The target is a bacterial HTH domain-containing protein.

Target sequence: MKFGISSEQIIEQIQRNPAVTLDEIAAALSVTRRSIEKKIKELRDAGYIRREGSNKSGRWIVNDEV

Starting antibody Fv, numbered sequentially along each chain: VH: DVQLQESGPGLVKPSQSLSLTCTVTGYSITSYGDYNWIRQFPGNKLEWMGYILDSGSTAYNPSLKSRISITRDTSKNQFFLQLNSVTTEDTATYYCAITIDDDEYWGQGTLVTVSA VL: DIVLTQSPTIMSVSPGEKVTLTCSASSSVDSDLLYWYQQKPGSSPKVWIYSASKLASGVPARFSGSGSGTSYSLTISSMEAEDAASYFCLQDEYAPQTFGGGTKLELK

The predicted pose of the binder on its target:
């Protein structure tokens, strides 16, 4: 399952800092913003994560179970 | 309609700085998007140079990191390229472009020749 | 950096013939972040195919894209004169994003 950035790497970034921005995740993983946007949307649509609060002051929630 | 127009000097001497402006109409540069500079060398090779994001954050191609700066003026709806210490190998057509998801809007490009 | 290699550099094709352009990556790329661009002389590049296989708005149905991992292709089912252009692939997964060297498609 190591094709591009992995869901585990993104979830780890969120767990370290639930208020992390997509720009910060991209920098940490040495990937583009467009790649993070697409992967985050995939994880969100599948129910693995959700955004709580505003885009500026909100945080990510990692769901226990899908 | 989203339109982009590059402007700046077409001729720059070696060791000087190249400065270009991208003027955007029909879309605010604080709106969601990546605001890129891309160049195309003689022989058609394309190189992504860097971007400034709607947040104001920047990222640069590592090959240019010590020489490149991308900034913006949101009141004029413009973003800028500065490339320092140019050589003749920086001769290229320079494009500005906005990336919004899978859509892109490109300027016409402006040729910059670096020559003594 | 991911190196994208496009072969051939120039291809001449008669009207009505099938065209296949290739893009090989130096390491695996998520197909969702593999793009194709069309560029005509005197114009800037345009997104032609995104996510390896999805056609950008206004692109004729004779175009298709496929591939995964390190091997991608753009196909034109029946060459038309307006399809003569240069075609570039782009990977937009790993920083910095990188373009292929391009294939110039000419009408014979």
């Amino acid at each position: 399952m190591k094709f591009g950035i992995s869901s585990e790497q993104i979830i780890e970034q969120i767990q370290r800092n639930p208020a992390v921005t997509l720009d910060e995740i991209a920098a940490a993983l040495s990937v583009t913003r467009r790649s993070i946007e697409k992967k985050i949307k995939e994880l969100r649509d599948a129910g693995y994560i959700r955004r709580e609060g505003s885009n500026k002051s909100g945080r990510w929630i990692v769901n226990d179970e899908v | 309609d989203v339109q982009l127009q590059e402007s700046g000097p077409g001729l720059v001497k070696p060791s000087q700085s190249l400065s270009l402006t991208c003027t955007v109409t029909g879309y605010s540069i604080t709106s969601y998007g990546d605001y890129n500079w891309i160049r195309q060398f003689p022989g058609n090779k394309l190189e992504w140079m860097g971007y400034i994001l709607d947040s104001g954050s920047t990222a640069y191609n590592p090959s240019l990191k010590s020489r490149i700066s991308i900034t913006r003026d949101t009141s004029k709806n413009q973003f800028f390229l500065q490339l320092n210490s140019v050589t003749t190998e920086d001769t290229a057509t320079y494009y500005c472009a906005i990336t919004i998801d899978d859509d892109e809007y490109w300027g016409q490009g402006t040729l910059v020749t670096v020559s003594a | 950096d991911i190196v994208l290699t496009q072969s051939p550099t120039i291809m001449s094709v008669s009207p009505g013939e099938k065209v296949t352009l290739t893009c090989s990556a130096s390491s695996s790329v998520d197909s969702d972040l593999l793009y194709w661009y069309q560029q005509k002389p005197g114009s800037s590049p345009k997104v032609w195919i995104y996510s390896a296989s999805k056609l950008a708005s206004g692109v004729p149905a004779r175009f298709s894209g496929s591939g995964s991992g390190t091997s991608y292709s753009l196909t034109i089912s029946s060459m038309e004169a307006e399809d003569a252009a240069s075609y570039f692939c782009l990977q937009d997964e790993y920083a910095p994003q990188t373009f292929g060297g391009g294939t110039k498609l000419e009408l014979k």

All structures and binding effects here are predictions drawn from computer models, not measurements.

What happens when the starting design, which is the first template, receives VH Y32Q + VL D32S + VL D92Y?

The variant is predicted to bind more weakly, and the template stays. It has no reliable pose, so only the old contacts offer clues. VH Y32 hydrogen-bonds to target E37, VL D32 forms a salt bridge with target K38, and VL D92 pairs with target R34 while hydrogen-bonding to T32. Removing two acids that face basic residues is a plausible cause, but the three swaps cannot be separated.

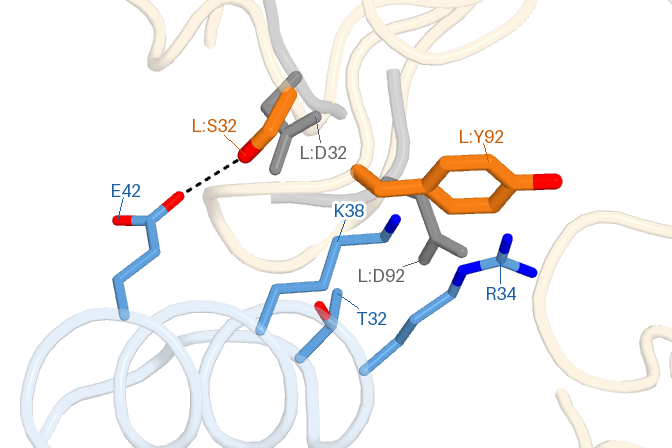
VL D92Y and VL D32S are shown near target T32, R34, K38 and E42, with old side chains gray, new ones orange and target residues blue. Here and below, any dashes link polar atoms that lie close in one sampled model; some don't hold up in repeat predictions, and the text doesn't count them.

How does VL Q97E fare on its own?

Predicted affinity decreases, so the swap is dropped. VL Q97, in CDR-L3, rests against target T32, and the glutamate variant cannot be placed with confidence. The two side chains are similar in shape, which suggests that a negative charge is unwelcome here, despite the basic residues nearby on the target.

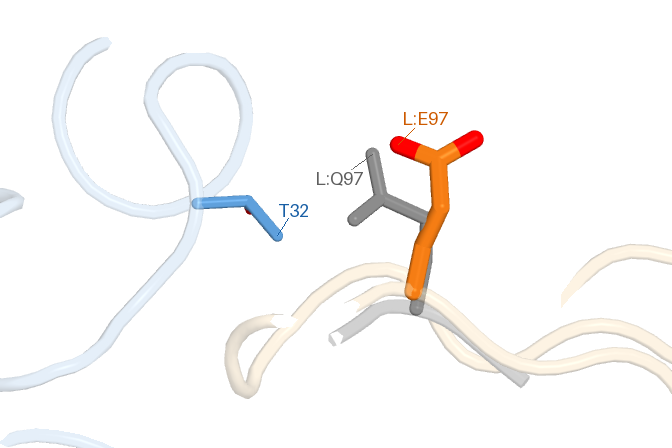
VL Q97E is shown beside target T32.

What follows from VH D101N + VH D102F + VL L90D + VL Y94F?

The modelled interface deteriorates, and the template is unchanged. In CDR-H3 of the template, VH D101 hydrogen-bonds through its backbone to target R34, and VH D102 pairs with target K38. VL L90 only grazes target R34, while VL Y94 lies against target G4 and V31. Neutralizing the two acids may be costly, but without a dependable pose no single swap can be blamed.

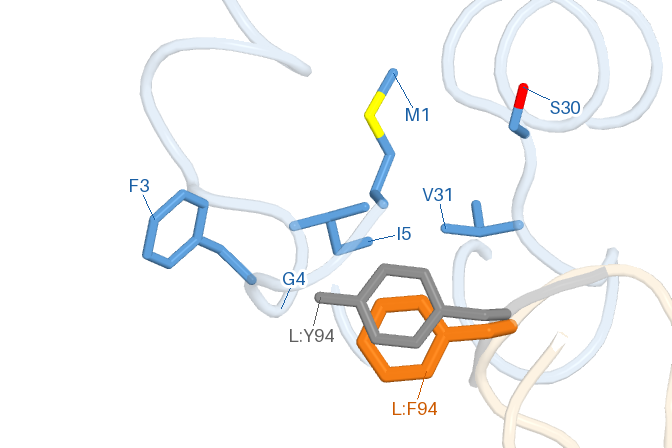
VL Y94F is shown with target residues including F3, G4, S30 and V31.

What is the effect of VH Y32W + VL S28F + VL Y94H?

Predicted affinity is about the same, and the swaps are not kept. VH W32 gives up the hydrogen bond to target E37 but packs against L22, R33, E37 and N55. VL F28 reaches target K2 and F3, where serine made no steady contact. Meanwhile VL H94 only brushes the target's S30–T32 loop, and VH D34 and D101 come close to the like-charged target E37. The gains and losses appear to cancel.

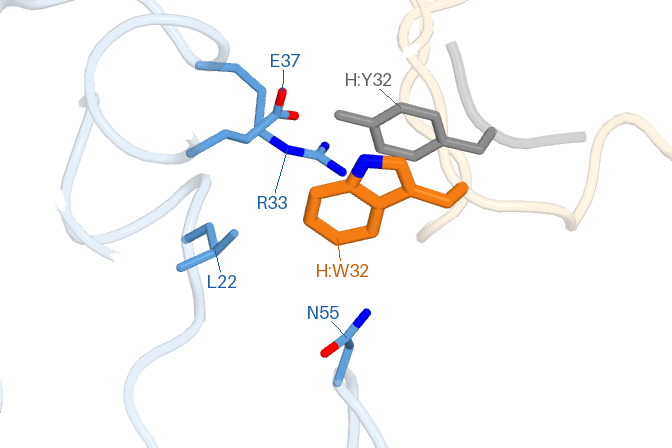
VH Y32W is shown with target L22, R33, E37 and N55.

Does VL D32N alone make a difference?

The modelled interface is essentially as good as before, and the template keeps its aspartate. Asparagine loses the salt bridge and packing with target K38 but retains the backbone hydrogen bond. That salt bridge therefore seems dispensable, perhaps because an exposed ion pair gains little over contact with water.

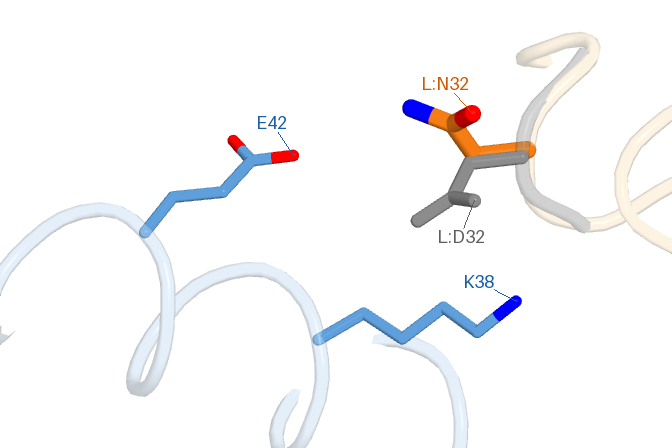
VL D32N is shown near target K38 and E42.

What about VH S55R, in CDR-H2?

Predicted binding holds level, so serine stays. VH S55 hydrogen-bonds to target D23, whereas arginine merely skims target T21 and D23 and forms no salt bridge. A new backbone hydrogen bond from VH G33 to target R33 may offset the loss. Placing opposite charges near each other does not guarantee that they pair.

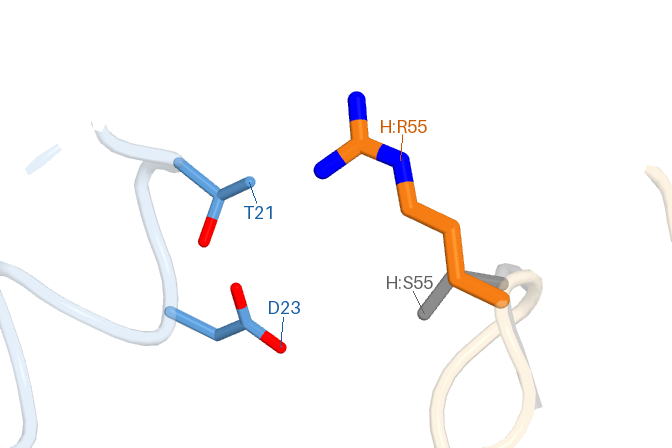
VH S55R is shown with target T21 and D23.

How does the interface respond to VH G33K?

This variant is predicted to bind more weakly and is set aside. VH G33, in CDR-H1, has only glancing contact with target R33, and the lysine variant yields no trustworthy pose. Lysine may bring unwanted bulk and positive charge near that arginine, or the loop may need glycine's flexibility.

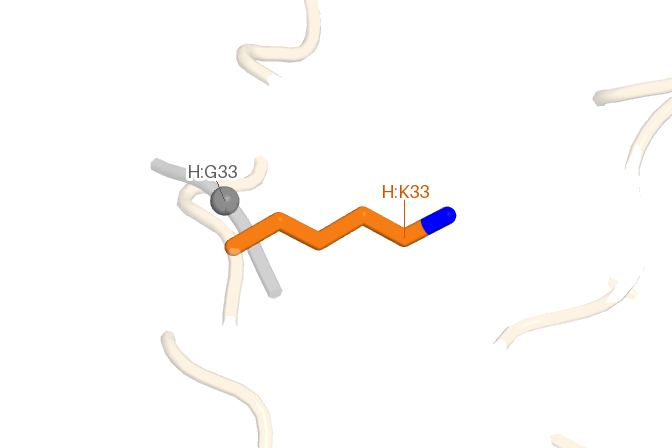
VH G33K is shown, with no target residue close enough to be drawn.

What comes of VH Y32H + VH D34E + VH D54E + VL A95L?

Predicted affinity increases, and this variant becomes the template. VH H32 preserves the hydrogen bond to target E37, and VH E54 preserves the salt bridge with target R33. VH E34 trades its salt bridge with target R33 for hydrogen bonds to the backbone of R33 and R34. VL L95 keeps the backbone-to-backbone bond with target S30 and extends its packing from V31 alone to S30, V31 and T32.

Fuller coverage of that loop may help, although the credit belongs to the set. The gain comes despite VL D92 losing a hydrogen bond to target T32 and its packing on R34.

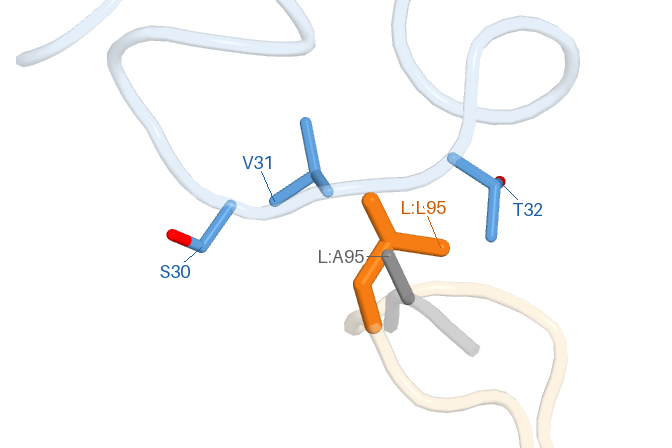
VL A95L is shown against target S30, V31 and T32.

What does VL L33F do to this template?

The variant is predicted to bind more tightly, and the swap is carried forward. In CDR-L1, phenylalanine touches the same target residues as leucine: R34, S35 and K38. Its broad ring probably fits better against the long arginine and lysine side chains. The polar contacts also rearrange. VH D102 replaces VH E104 as a salt-bridge partner of target R34, and VL D32 and Y35 lose hydrogen bonds to target K38, so the benefit may not be from packing alone.

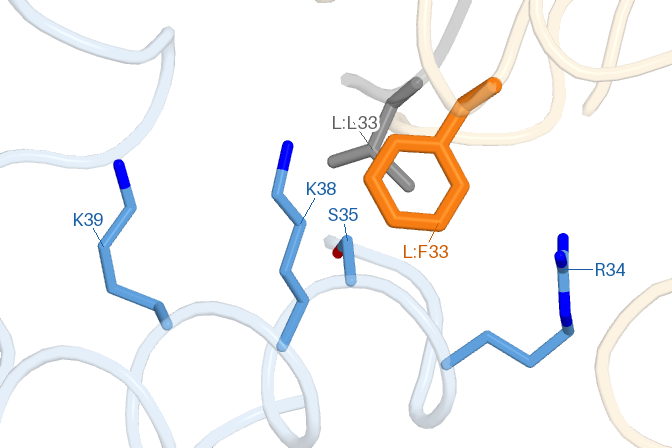
VL L33F is shown with target R34, S35, K38 and K39.

Where does VH E34H + VL D32S + VL D92V + VL L95D lead?

The modelled interface deteriorates, and none of the swaps is retained. The pose shifts: VH H34 now hydrogen-bonds to target E37, while VH H32 loses its hold there. VL S32 and V92 cannot make the former salt bridges with target K38 and R34. VL D95 loses the backbone bond to target S30 and packs only against T32. Since VL D32N was tolerated, the losses at VL 92 and 95 are likelier causes than the missing charge at VL 32, though neither is isolated.

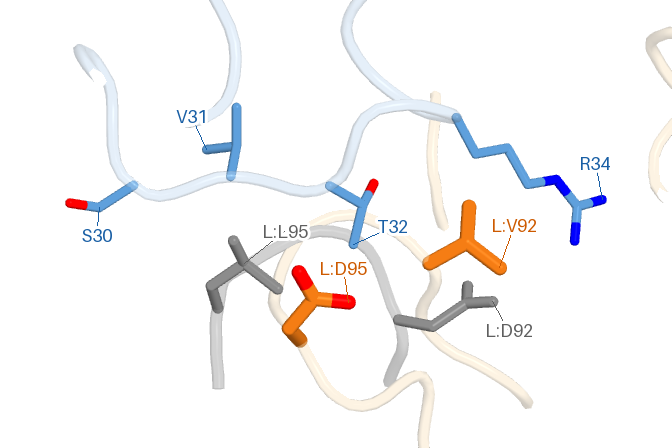
VL L95D and VL D92V are shown with target S30, V31, T32 and R34.

What is the result of VL Y35D + VL Y94K + VL L95G?

Predicted affinity decreases sharply, leaving the template in place. No convincing pose emerges. In the template, VL Y35 packs against and hydrogen-bonds to target R34, VL Y94 covers target V31, and VL L95 spans target S30 to T32. The swaps remove aromatic or hydrophobic surface at each site, and a short aspartate is unlikely to reproduce the tyrosine's reach.

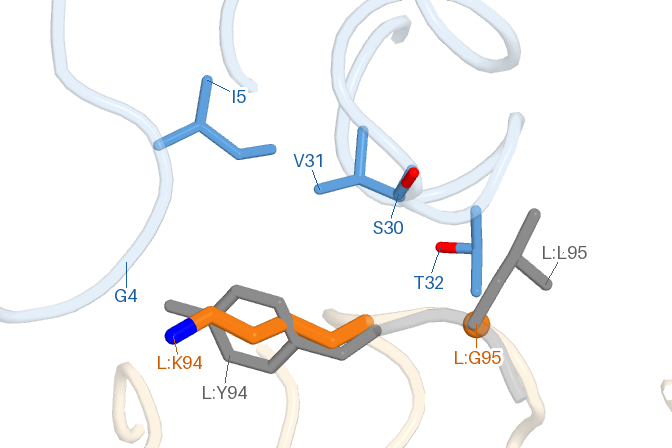
VL Y94K and VL L95G are shown near target G4, I5, S30, V31 and T32.

How does VH G33R + VH Y51T + VH L53M compare?

It is predicted to bind much more weakly and is discarded. All three positions border target R33: VH G33 grazes it, VH Y51 hydrogen-bonds to its backbone, and VH L53 packs against it and target D23. The new contacts cannot be read because the pose is uncertain. A basic residue at VH 33 may hurt, as lysine did, and threonine is probably too short to replace the tyrosine.

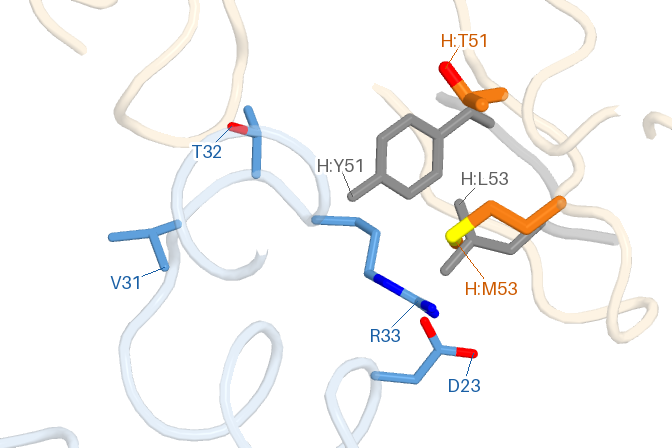
VH L53M and VH Y51T are shown with target D23, V31, T32 and R33.

What happens with VL D30F + VL D32W + VL Y94G?

The modelled interface deteriorates markedly, so the template stands. VL F30 scarcely reaches target K2, from a position that had no steady contact. VL W32 exchanges the salt bridge with target K38 for a backbone hydrogen bond and packs against K38 and E42. VL G94 loses the packing on target V31, and VL F33 and VH D102 both let go of target R34. The added aromatic bulk at the edge apparently cannot repay these central losses.

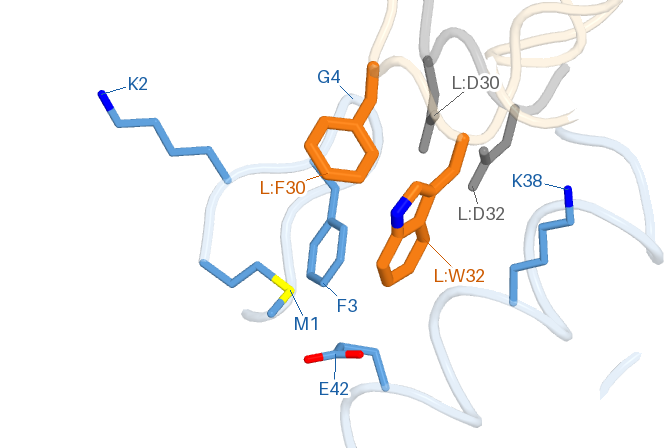
VL D32W and VL D30F are shown with target residues including K2, F3, K38 and E42.

And what of VH Y51F + VH D101M + VL D30P?

Predicted affinity decreases steeply, and the swaps are rejected. The pose is too uncertain to interpret. Phenylalanine lacks the hydroxyl with which VH Y51 can bond to the backbone of target R33. VH D101 bonds to target R34 through its own backbone, which methionine could in principle also do, and proline may reshape CDR-L1. The contacts do not settle which change matters most.

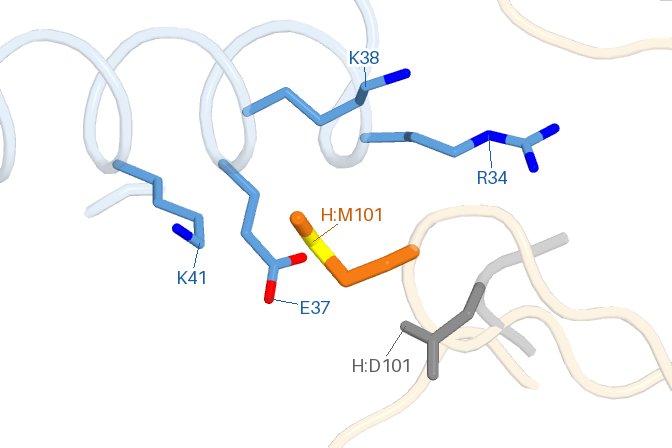
VH D101M is shown with target R34, E37, K38 and K41.

What is the outcome of VH S55T + VH E104S + VL Y94F?

The modelled interface improves, and all three swaps enter the template. VH T55 keeps the hydrogen bond to target D23 and adds packing there, although VH L53 loses its contact with D23. Neither residue at VH 104 touches the target steadily, so contacts do not explain any effect of that swap. VL F94 still packs against target V31, suggesting that the tyrosine hydroxyl is unnecessary and that the earlier variant containing VL Y94F suffered from its other swaps.

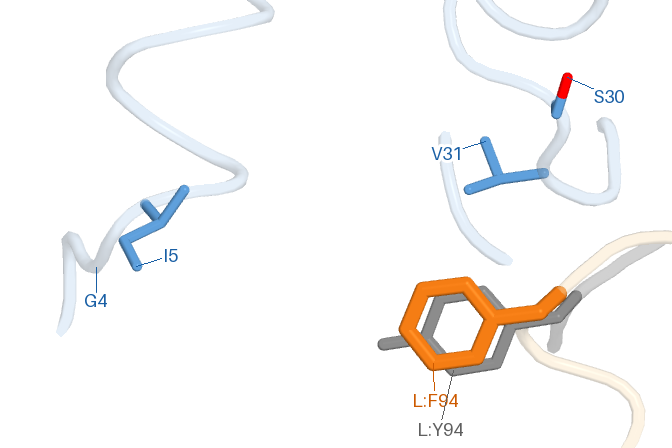
VL Y94F is shown with target G4, I5, S30 and V31.

The best design overall carries VH Y32H + D34E + D54E + S55T + E104S and VL L33F + Y94F + A95L. It is predicted to bind much more tightly than the starting design, with moderate confidence in the modelled interface.

Final sequences: VH: DVQLQESGPGLVKPSQSLSLTCTVTGYSITSHGEYNWIRQFPGNKLEWMGYILETGSTAYNPSLKSRISITRDTSKNQFFLQLNSVTTEDTATYYCAITIDDDSYWGQGTLVTVSA VL: DIVLTQSPTIMSVSPGEKVTLTCSASSSVDSDFLYWYQQKPGSSPKVWIYSASKLASGVPARFSGSGSGTSYSLTISSMEAEDAASYFCLQDEFLPQTFGGGTKLELK

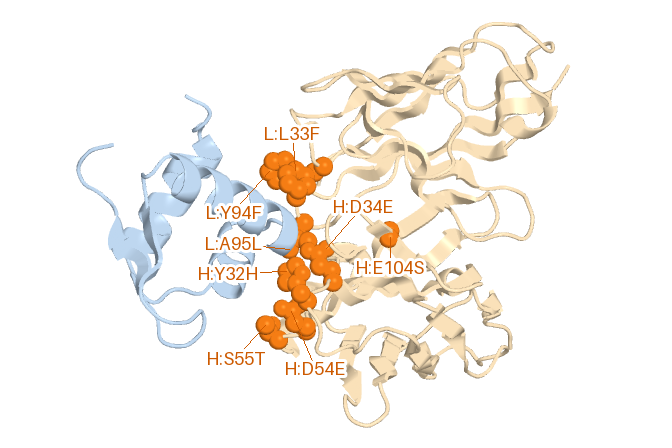
The final complex is shown with the target pale blue, the binder pale orange and the side chains that differ from the start as orange spheres.

The predictions favor a binder that surrounds target R33 and R34 with acids and aromatic rings. Target R34 is met by VL D92 and VH D102, the ring and hydroxyl of VL Y35, and a phenylalanine at VL 33 that also covers target S35 and K38. Target R33 is met by an acid at VH 54, leucine at VH 53 and tyrosine at VH 51. The target's S30–T32 loop suits backbone hydrogen bonds from CDR-L3, an aromatic ring at VL 94 and leucine at VL 95. Target D23 and E37 suit hydrogen-bonding partners such as VH T55 and VH H32, while the charge at VL 32 appears optional.

The clearest things to avoid are lysine at VH 33 and glutamate at VL 97, each predicted to weaken binding on its own. Combined swaps also argue, less directly, against removing the acids around target R34, replacing VH Y51 or VL Y35, or stripping hydrophobic side chains from VL 94 and 95.